The target is YaaA, a small protein containing an S4 domain. Its site is mostly helical and combines a pair of glycines, an exposed phenylalanine, several positively charged side chains and a few polar and acidic ones.

Target sequence: MKSIDIRDAYITLGQFLKLADCISTGGEAKFFLQENVVMINGDPDNRRGRKLVPGDRIEVEGCGAFEVRQQT

The starting design is an 80-residue minibinder: SERDRIRALLSFLLAHAIVQRLRREGGVEAVRRVAKQRLRARGSSQAEIDMIDGMSAEQVMDAAEEILVDALEEYFKRLQ

Predicted structure:
Amino acid sequence: MKSIDIRDAYITLGQFLKLADCISTGGEAKFFLQENVVMINGDPDNRRGRKLVPGDRIEVEGCGAFEVRQQT
Amino acid sequence: SERDRIRALLSFLLAHAIVQRLRREGGVEAVRRVAKQRLRARGSSQAEIDMIDGMSAEQVMDAAEEILVDALEEYFKRLQ
Repeated sequence: MKSIDIRDAYITLGQFLKLADCISTGGEAKFFLQENVVMINGDPDNRRGRKLVPGDRIEVEGCGAFEVRQQT
Repeated sequence: SERDRIRALLSFLLAHAIVQRLRREGGVEAVRRVAKQRLRARGSSQAEIDMIDGMSAEQVMDAAEEILVDALEEYFKRLQ
């Protein structure tokens, strides 16, 4: 499981996908989320605007499993 | 549906091509300017408008691509 460091209080799932290298550009997020299941803290949630905060665990079909951490 | 998937893919591919061309031509600051003008027209707060200036070039172009994908998908839906 990889850690993804964020500077802000949160990032959206769409922003996360690029940061995690699951997609190459921001515009890819909508198409990617139509094709792949995302689990957030064990619950399915594919909303591009879903806010992710430090401590959240994300499983992305076809990409991997991640935990959000606060950058210090 | 398959039609929805094809529309999404085409919208992304076209948006990506447009954004890549804008980036190669140094269009990031023009995108920033247009975004701020659009937020002012909608009555957005000055703080929201000023956030555009705090975004990196990469952030601006990623956001522009996302917006363009949404716009193109809506356009293509109306053609059906």

Two binder helices meet this surface. Helix 1 lies over the target's Phe31 and reaches Gly27, Glu28 and Glu35. Helix 4 runs past the target's Gly26 and Gly27, presenting acidic side chains to Lys18, Lys30 and Arg48.

Every structure and outcome here is computed, and none comes from an experiment. Each mutant makes one replacement in the working design, meaning the best binder so far.

## Mutant 1: E65G

With E65G, the modelled interface deteriorates. The binder's Glu65 rests against the target's Gly27 and hydrogen bonds to both its backbone and Thr25. Glycine has no side chain for these jobs and tends to loosen a helix, either of which could explain why the mutant cannot be placed reliably on the target.

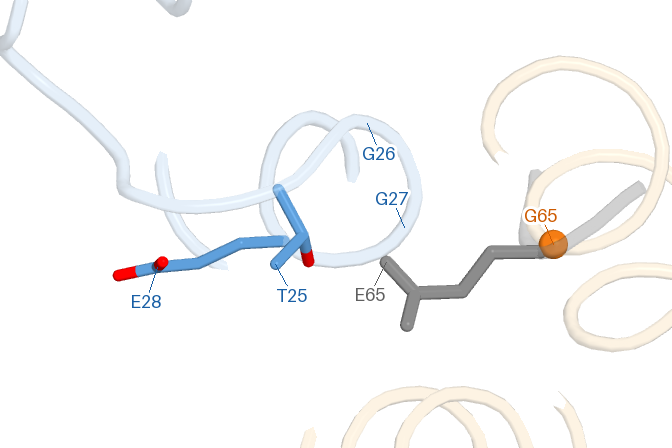
E65G laid onto the earlier design's pose, with the old side chain in gray, the new residue in orange and target residues Thr25 to Glu28 in blue. The close-ups each come from a single predicted structure, whose polar contacts are dashed; the discussion ignores those that don't recur across predictions.

## Mutant 2: A8R

A8R scores below the starting design. Ala8, in binder helix 1, sits against the ring of the target's Phe31. With arginine there, no dependable arrangement of the complex emerges. A long, charged side chain may be hard to fit where a methyl group already reaches the target.

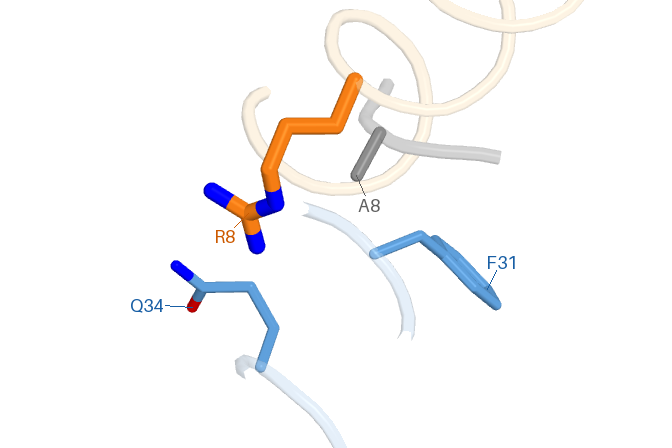
A8R beside the target's Phe31 and Gln34.

## Mutant 3: D62T

Computed binding goes down with D62T. In helix 4, the binder's Asp62 forms a salt bridge with the target's Lys18 and a hydrogen bond to the backbone of Gly26. Threonine can hydrogen bond but has no charge to offer lysine, which may be why the mutant's placement is uncertain.

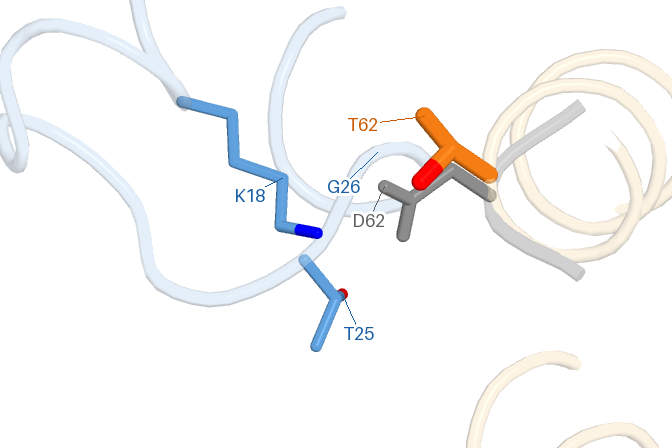
D62T overlaid on the earlier pose, with the target's Lys18, Thr25 and Gly26.

## Mutant 4: A8T

With A8T, the modelled interface improves greatly. Where the binder's alanine touched only the target's Phe31, threonine also meets Lys30 and Gln34, and hydrogen bonds to Gln34. Its compact pairing of a methyl and a hydroxyl seems to suit a spot where an aromatic ring borders polar groups. Thr8 joins the working design.

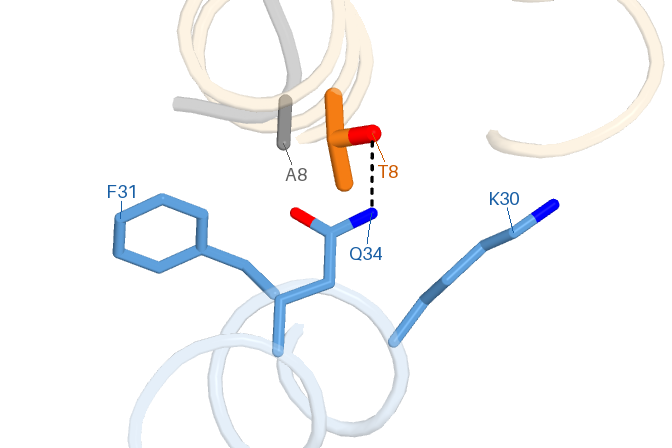
A8T among the target's Lys30, Phe31 and Gln34.

## Mutant 5: R5T

R5T is less likely to bind than the working design, by the model. The binder's Arg5 extends from helix 1 to form a salt bridge with the target's Glu35. The shorter, neutral threonine leans on the target's Phe31 instead, apparently a poor exchange for the charge pair.

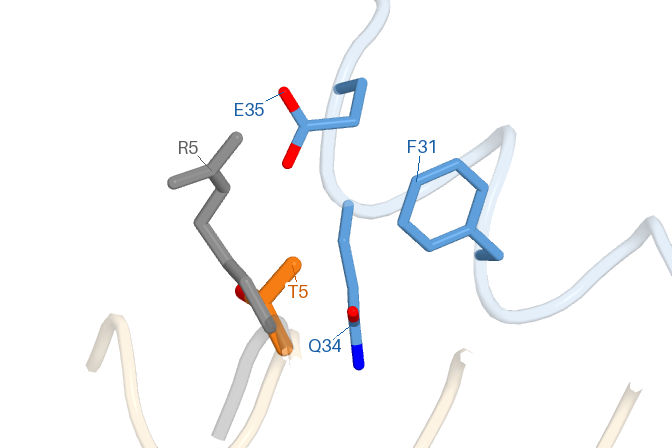
R5T with the target's Phe31, Gln34 and Glu35.

## Mutant 6: E66R

E66R sends computed binding sharply down. The binder's Glu66 lies against the target's Gly26, whereas the arginine mutant has no convincing docked position. The replacement puts a larger, positive side chain into the acidic face of helix 4, where the target's nearby basic residues may repel it.

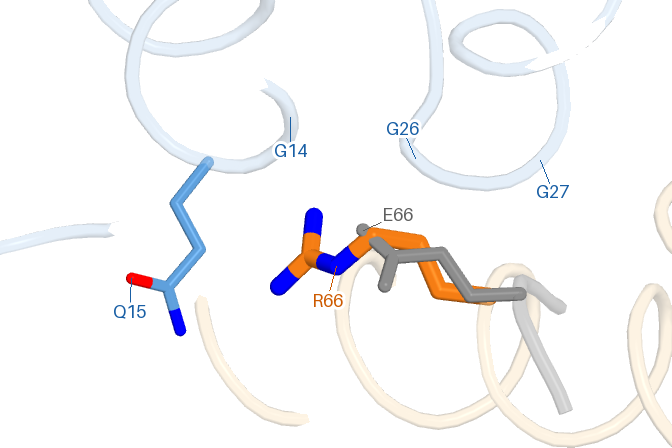
E66R overlaid on the earlier pose, near the target's Gly14, Gln15, Gly26 and Gly27.

## Mutant 7: R5Y

R5Y scores far below the working design. Tyrosine trades the salt bridge to the target's Glu35 for contact with Phe31. Meanwhile, the binder's Thr8 loses touch with the target's Lys30 and Gln34, hydrogen bond included, suggesting that the bulky ring disturbs how helix 1 sits. A new salt bridge from binder Glu66 to target Arg48 does not compensate.

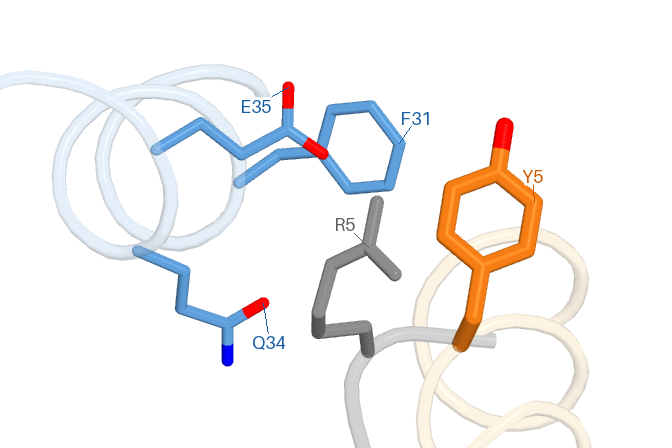
R5Y beside the target's Phe31, Gln34 and Glu35.

## Mutant 8: E66D

The modelled interface deteriorates badly with E66D. Aspartate keeps the charge of the binder's Glu66 but is one carbon shorter, and the complex can no longer be predicted with confidence. Negative charge alone is evidently insufficient beside the target's Gly26. Glutamate's reach, or its greater tendency to form helices, may also matter.

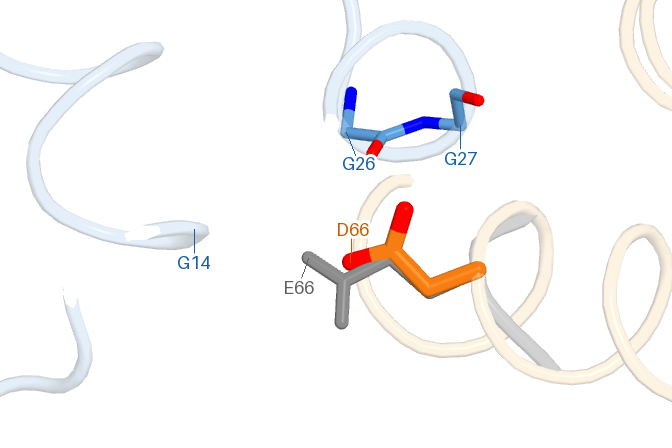
E66D overlaid on the earlier pose, with the target's Gly14, Gly26 and Gly27.

## Mutant 9: E58G

With E58G, computed binding goes down. The binder's Glu58, in helix 4, forms a salt bridge with the target's Lys18, while glycine makes no lasting contact. The binder's Asp62 pairs with the same lysine, but the second acid appears useful too. Glycine's flexibility could add to the cost.

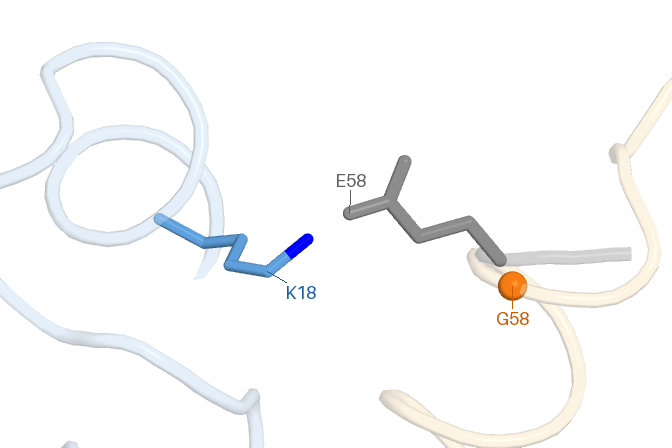
E58G opposite the target's Lys18.

## Mutant 10: E73D

E73D scores about level with the working design. The binder's Glu73 lies along the target's Lys30 and pairs with its charge, and aspartate retains only the salt bridge. Elsewhere, binder Val69 gains contact with that lysine, and binder Glu66 leaves the target's Gly26 for a salt bridge with Arg48. These shifts may cancel out, and the working design keeps Glu73.

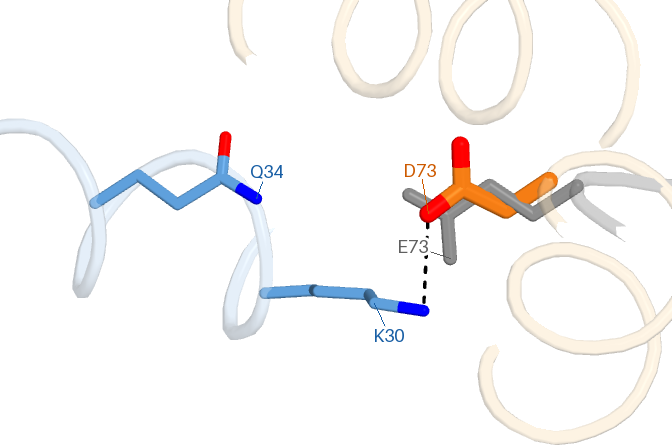
E73D with the target's Lys30 and Gln34.

## Mutant 11: E65D

By the model, E65D is far less likely to bind. The binder's Glu65 hydrogen bonds to the target's Thr25 and the backbone of Gly27, and with aspartate the binder finds no clear seat. Hydrogen bonds are sensitive to distance and angle, so the same carboxylate on a shorter stalk probably falls short.

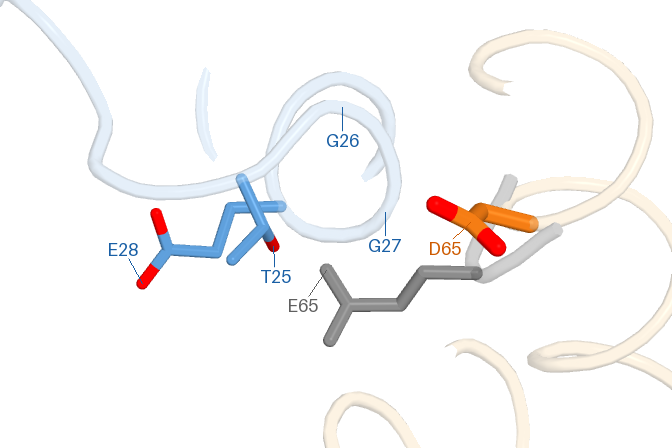
E65D facing the target's Thr25, Gly26, Gly27 and Glu28.

## Mutant 12: E65Q

Computed binding drops steeply with E65Q. Glutamine matches the length of the binder's Glu65 but ends in a neutral amide, and the predicted complex becomes unreliable. The target's Thr25 and Gly27 backbone seem to prefer a charged hydrogen bond acceptor. Together with the aspartate result, this suggests that both length and charge count.

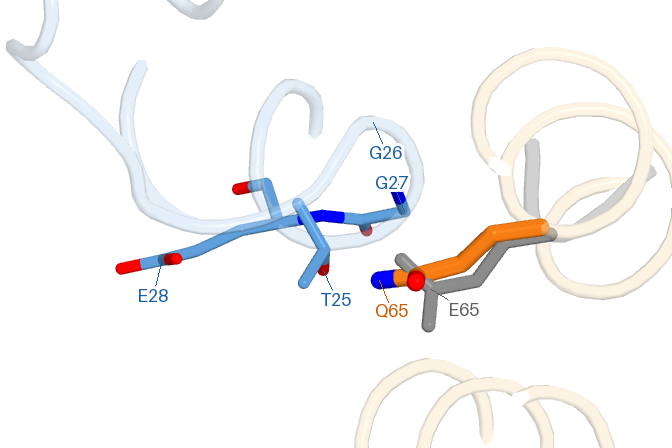
E65Q overlaid on the earlier pose, beside target residues Thr25 to Glu28.

## Mutant 13: D70A

D70A makes the modelled interface deteriorate severely. From helix 4, the binder's Asp70 forms salt bridges with the target's Lys30 and Arg48. Alanine can make neither, and the mutant lacks a trustworthy placement. An acid shared between these positive groups probably helps anchor the helix.

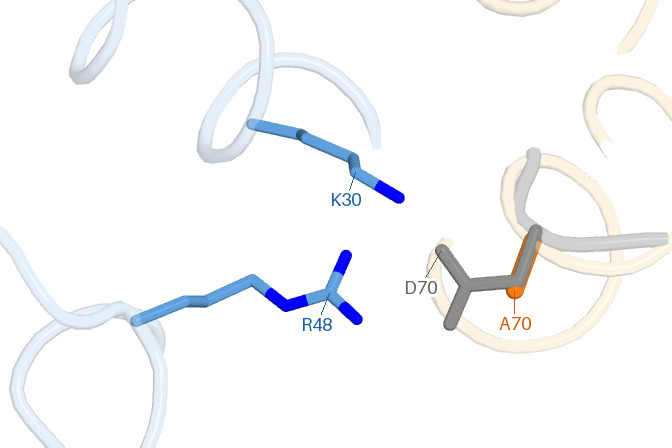
D70A overlaid on the earlier pose, with the target's Lys30 and Arg48.

## Mutant 14: L9W

L9W scores above the working design. Leucine and tryptophan at this helix 1 position both contact the target's Phe31, but the broad indole may cover the ring better. Helix 4 gains as well: binder Glu66 forms a salt bridge with target Arg48, and binder Val69 meets target Lys30, so some benefit could be indirect. Trp9 is carried forward with Thr8.

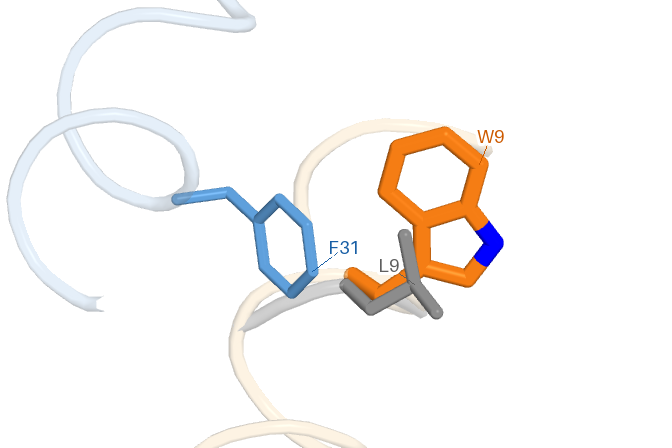
L9W against the target's Phe31.

## Mutant 15: E73D with Trp9

On the updated working design, E73D brings computed binding down. Aspartate again keeps the salt bridge to the target's Lys30 while losing the close packing. The binder's Glu66 salt bridge and Val69 contact, which came with this replacement before, are already present, so there may be nothing left to offset the loss.

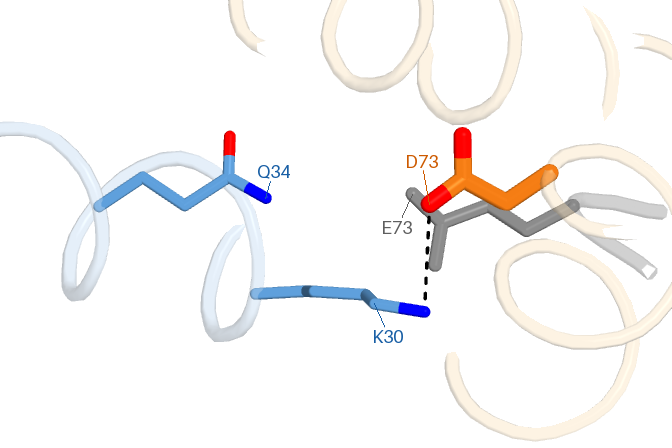
E73D near the target's Lys30 and Gln34.

## Mutant 16: E65D with Trp9

E65D scores far below the updated working design. In place of a complex with the binder's Glu65 bonded to the target's Thr25 and Gly27, the prediction again offers no settled arrangement. Tryptophan on helix 1 apparently cannot make up for a shortened acid at this point on helix 4.

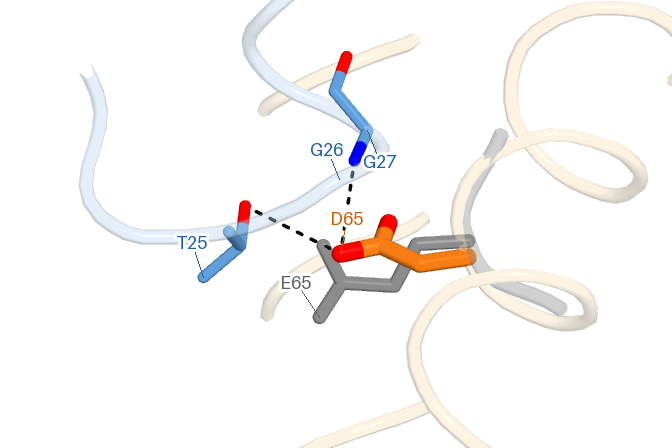
E65D with the target's Thr25, Gly26 and Gly27.

## Mutant 17: D4K

D4K makes the design more likely to bind, by the model. At this position early in helix 1, both aspartate and lysine only graze the target's Gln34, so the contacts do not explain the gain. A longer-range attraction to the target's Glu35 is one possibility. Lys4 enters the working design.

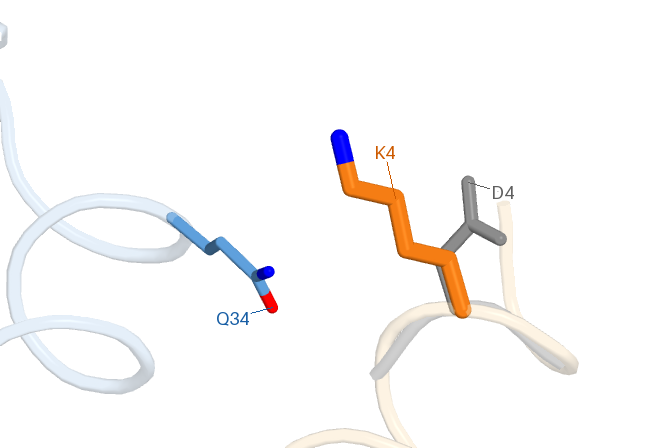
D4K beside the target's Gln34.

## Mutant 18: T8L

With T8L, the modelled interface deteriorates sharply. Leucine still touches the target's Lys30, Phe31 and Gln34, but loses the hydrogen bond to Gln34. Binder Glu66 also gives up its salt bridge to target Arg48, and binder Glu73 no longer lies along target Lys30. Both the missing hydroxyl and the added bulk may contribute, and Thr8 stays.

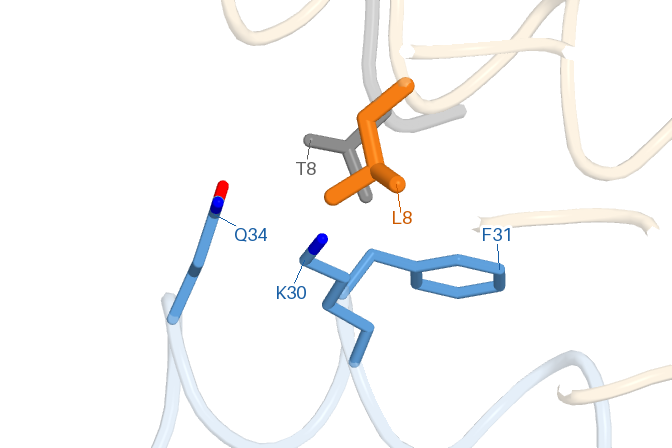
T8L among the target's Lys30, Phe31 and Gln34.

## What this target wants

The best design of the series carries D4K, A8T and L9W. It scores far above the start, and its interface is predicted with confidence.

Final sequence: SERKRIRTWLSFLLAHAIVQRLRREGGVEAVRRVAKQRLRARGSSQAEIDMIDGMSAEQVMDAAEEILVDALEEYFKRLQ

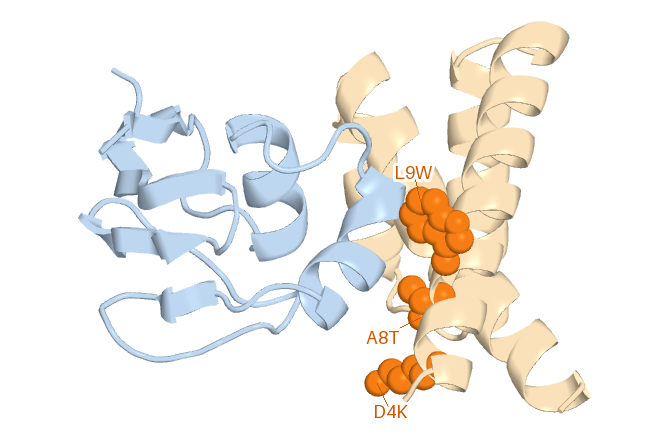
The whole final complex, with the target in pale blue, the binder in pale orange and the side chains that differ from the start as orange spheres.

The predictions favor an acidic face on binder helix 4. Glu58 and Asp62 pair with the target's Lys18, while the binder's Glu66, Asp70 and Glu73 share the target's Lys30 and Arg48 between them. The target's glycines leave its backbone accessible to hydrogen bonds from the binder's Asp62 and Glu65. Length appears to matter alongside charge: glutamate is strongly preferred to aspartate at binder positions 65 and 66, and is also preferred at 73 once Trp9 is present.

On helix 1, the predictions favor tryptophan at position 9 against the target's Phe31, a small hydrogen-bonding threonine at 8 for Gln34, and arginine at 5 for Glu35. Lysine does better than aspartate at position 4, for reasons that remain unclear. The binder's Phe12 and Val69 supply nonpolar contact around the target's Gly27, though neither is varied here.

By the model, the changes to avoid are neutralizing or reversing the interface acids of helix 4, shortening Glu65, Glu66 or Glu73, giving up the Arg5 salt bridge, and putting a bulky side chain such as leucine or arginine at binder position 8.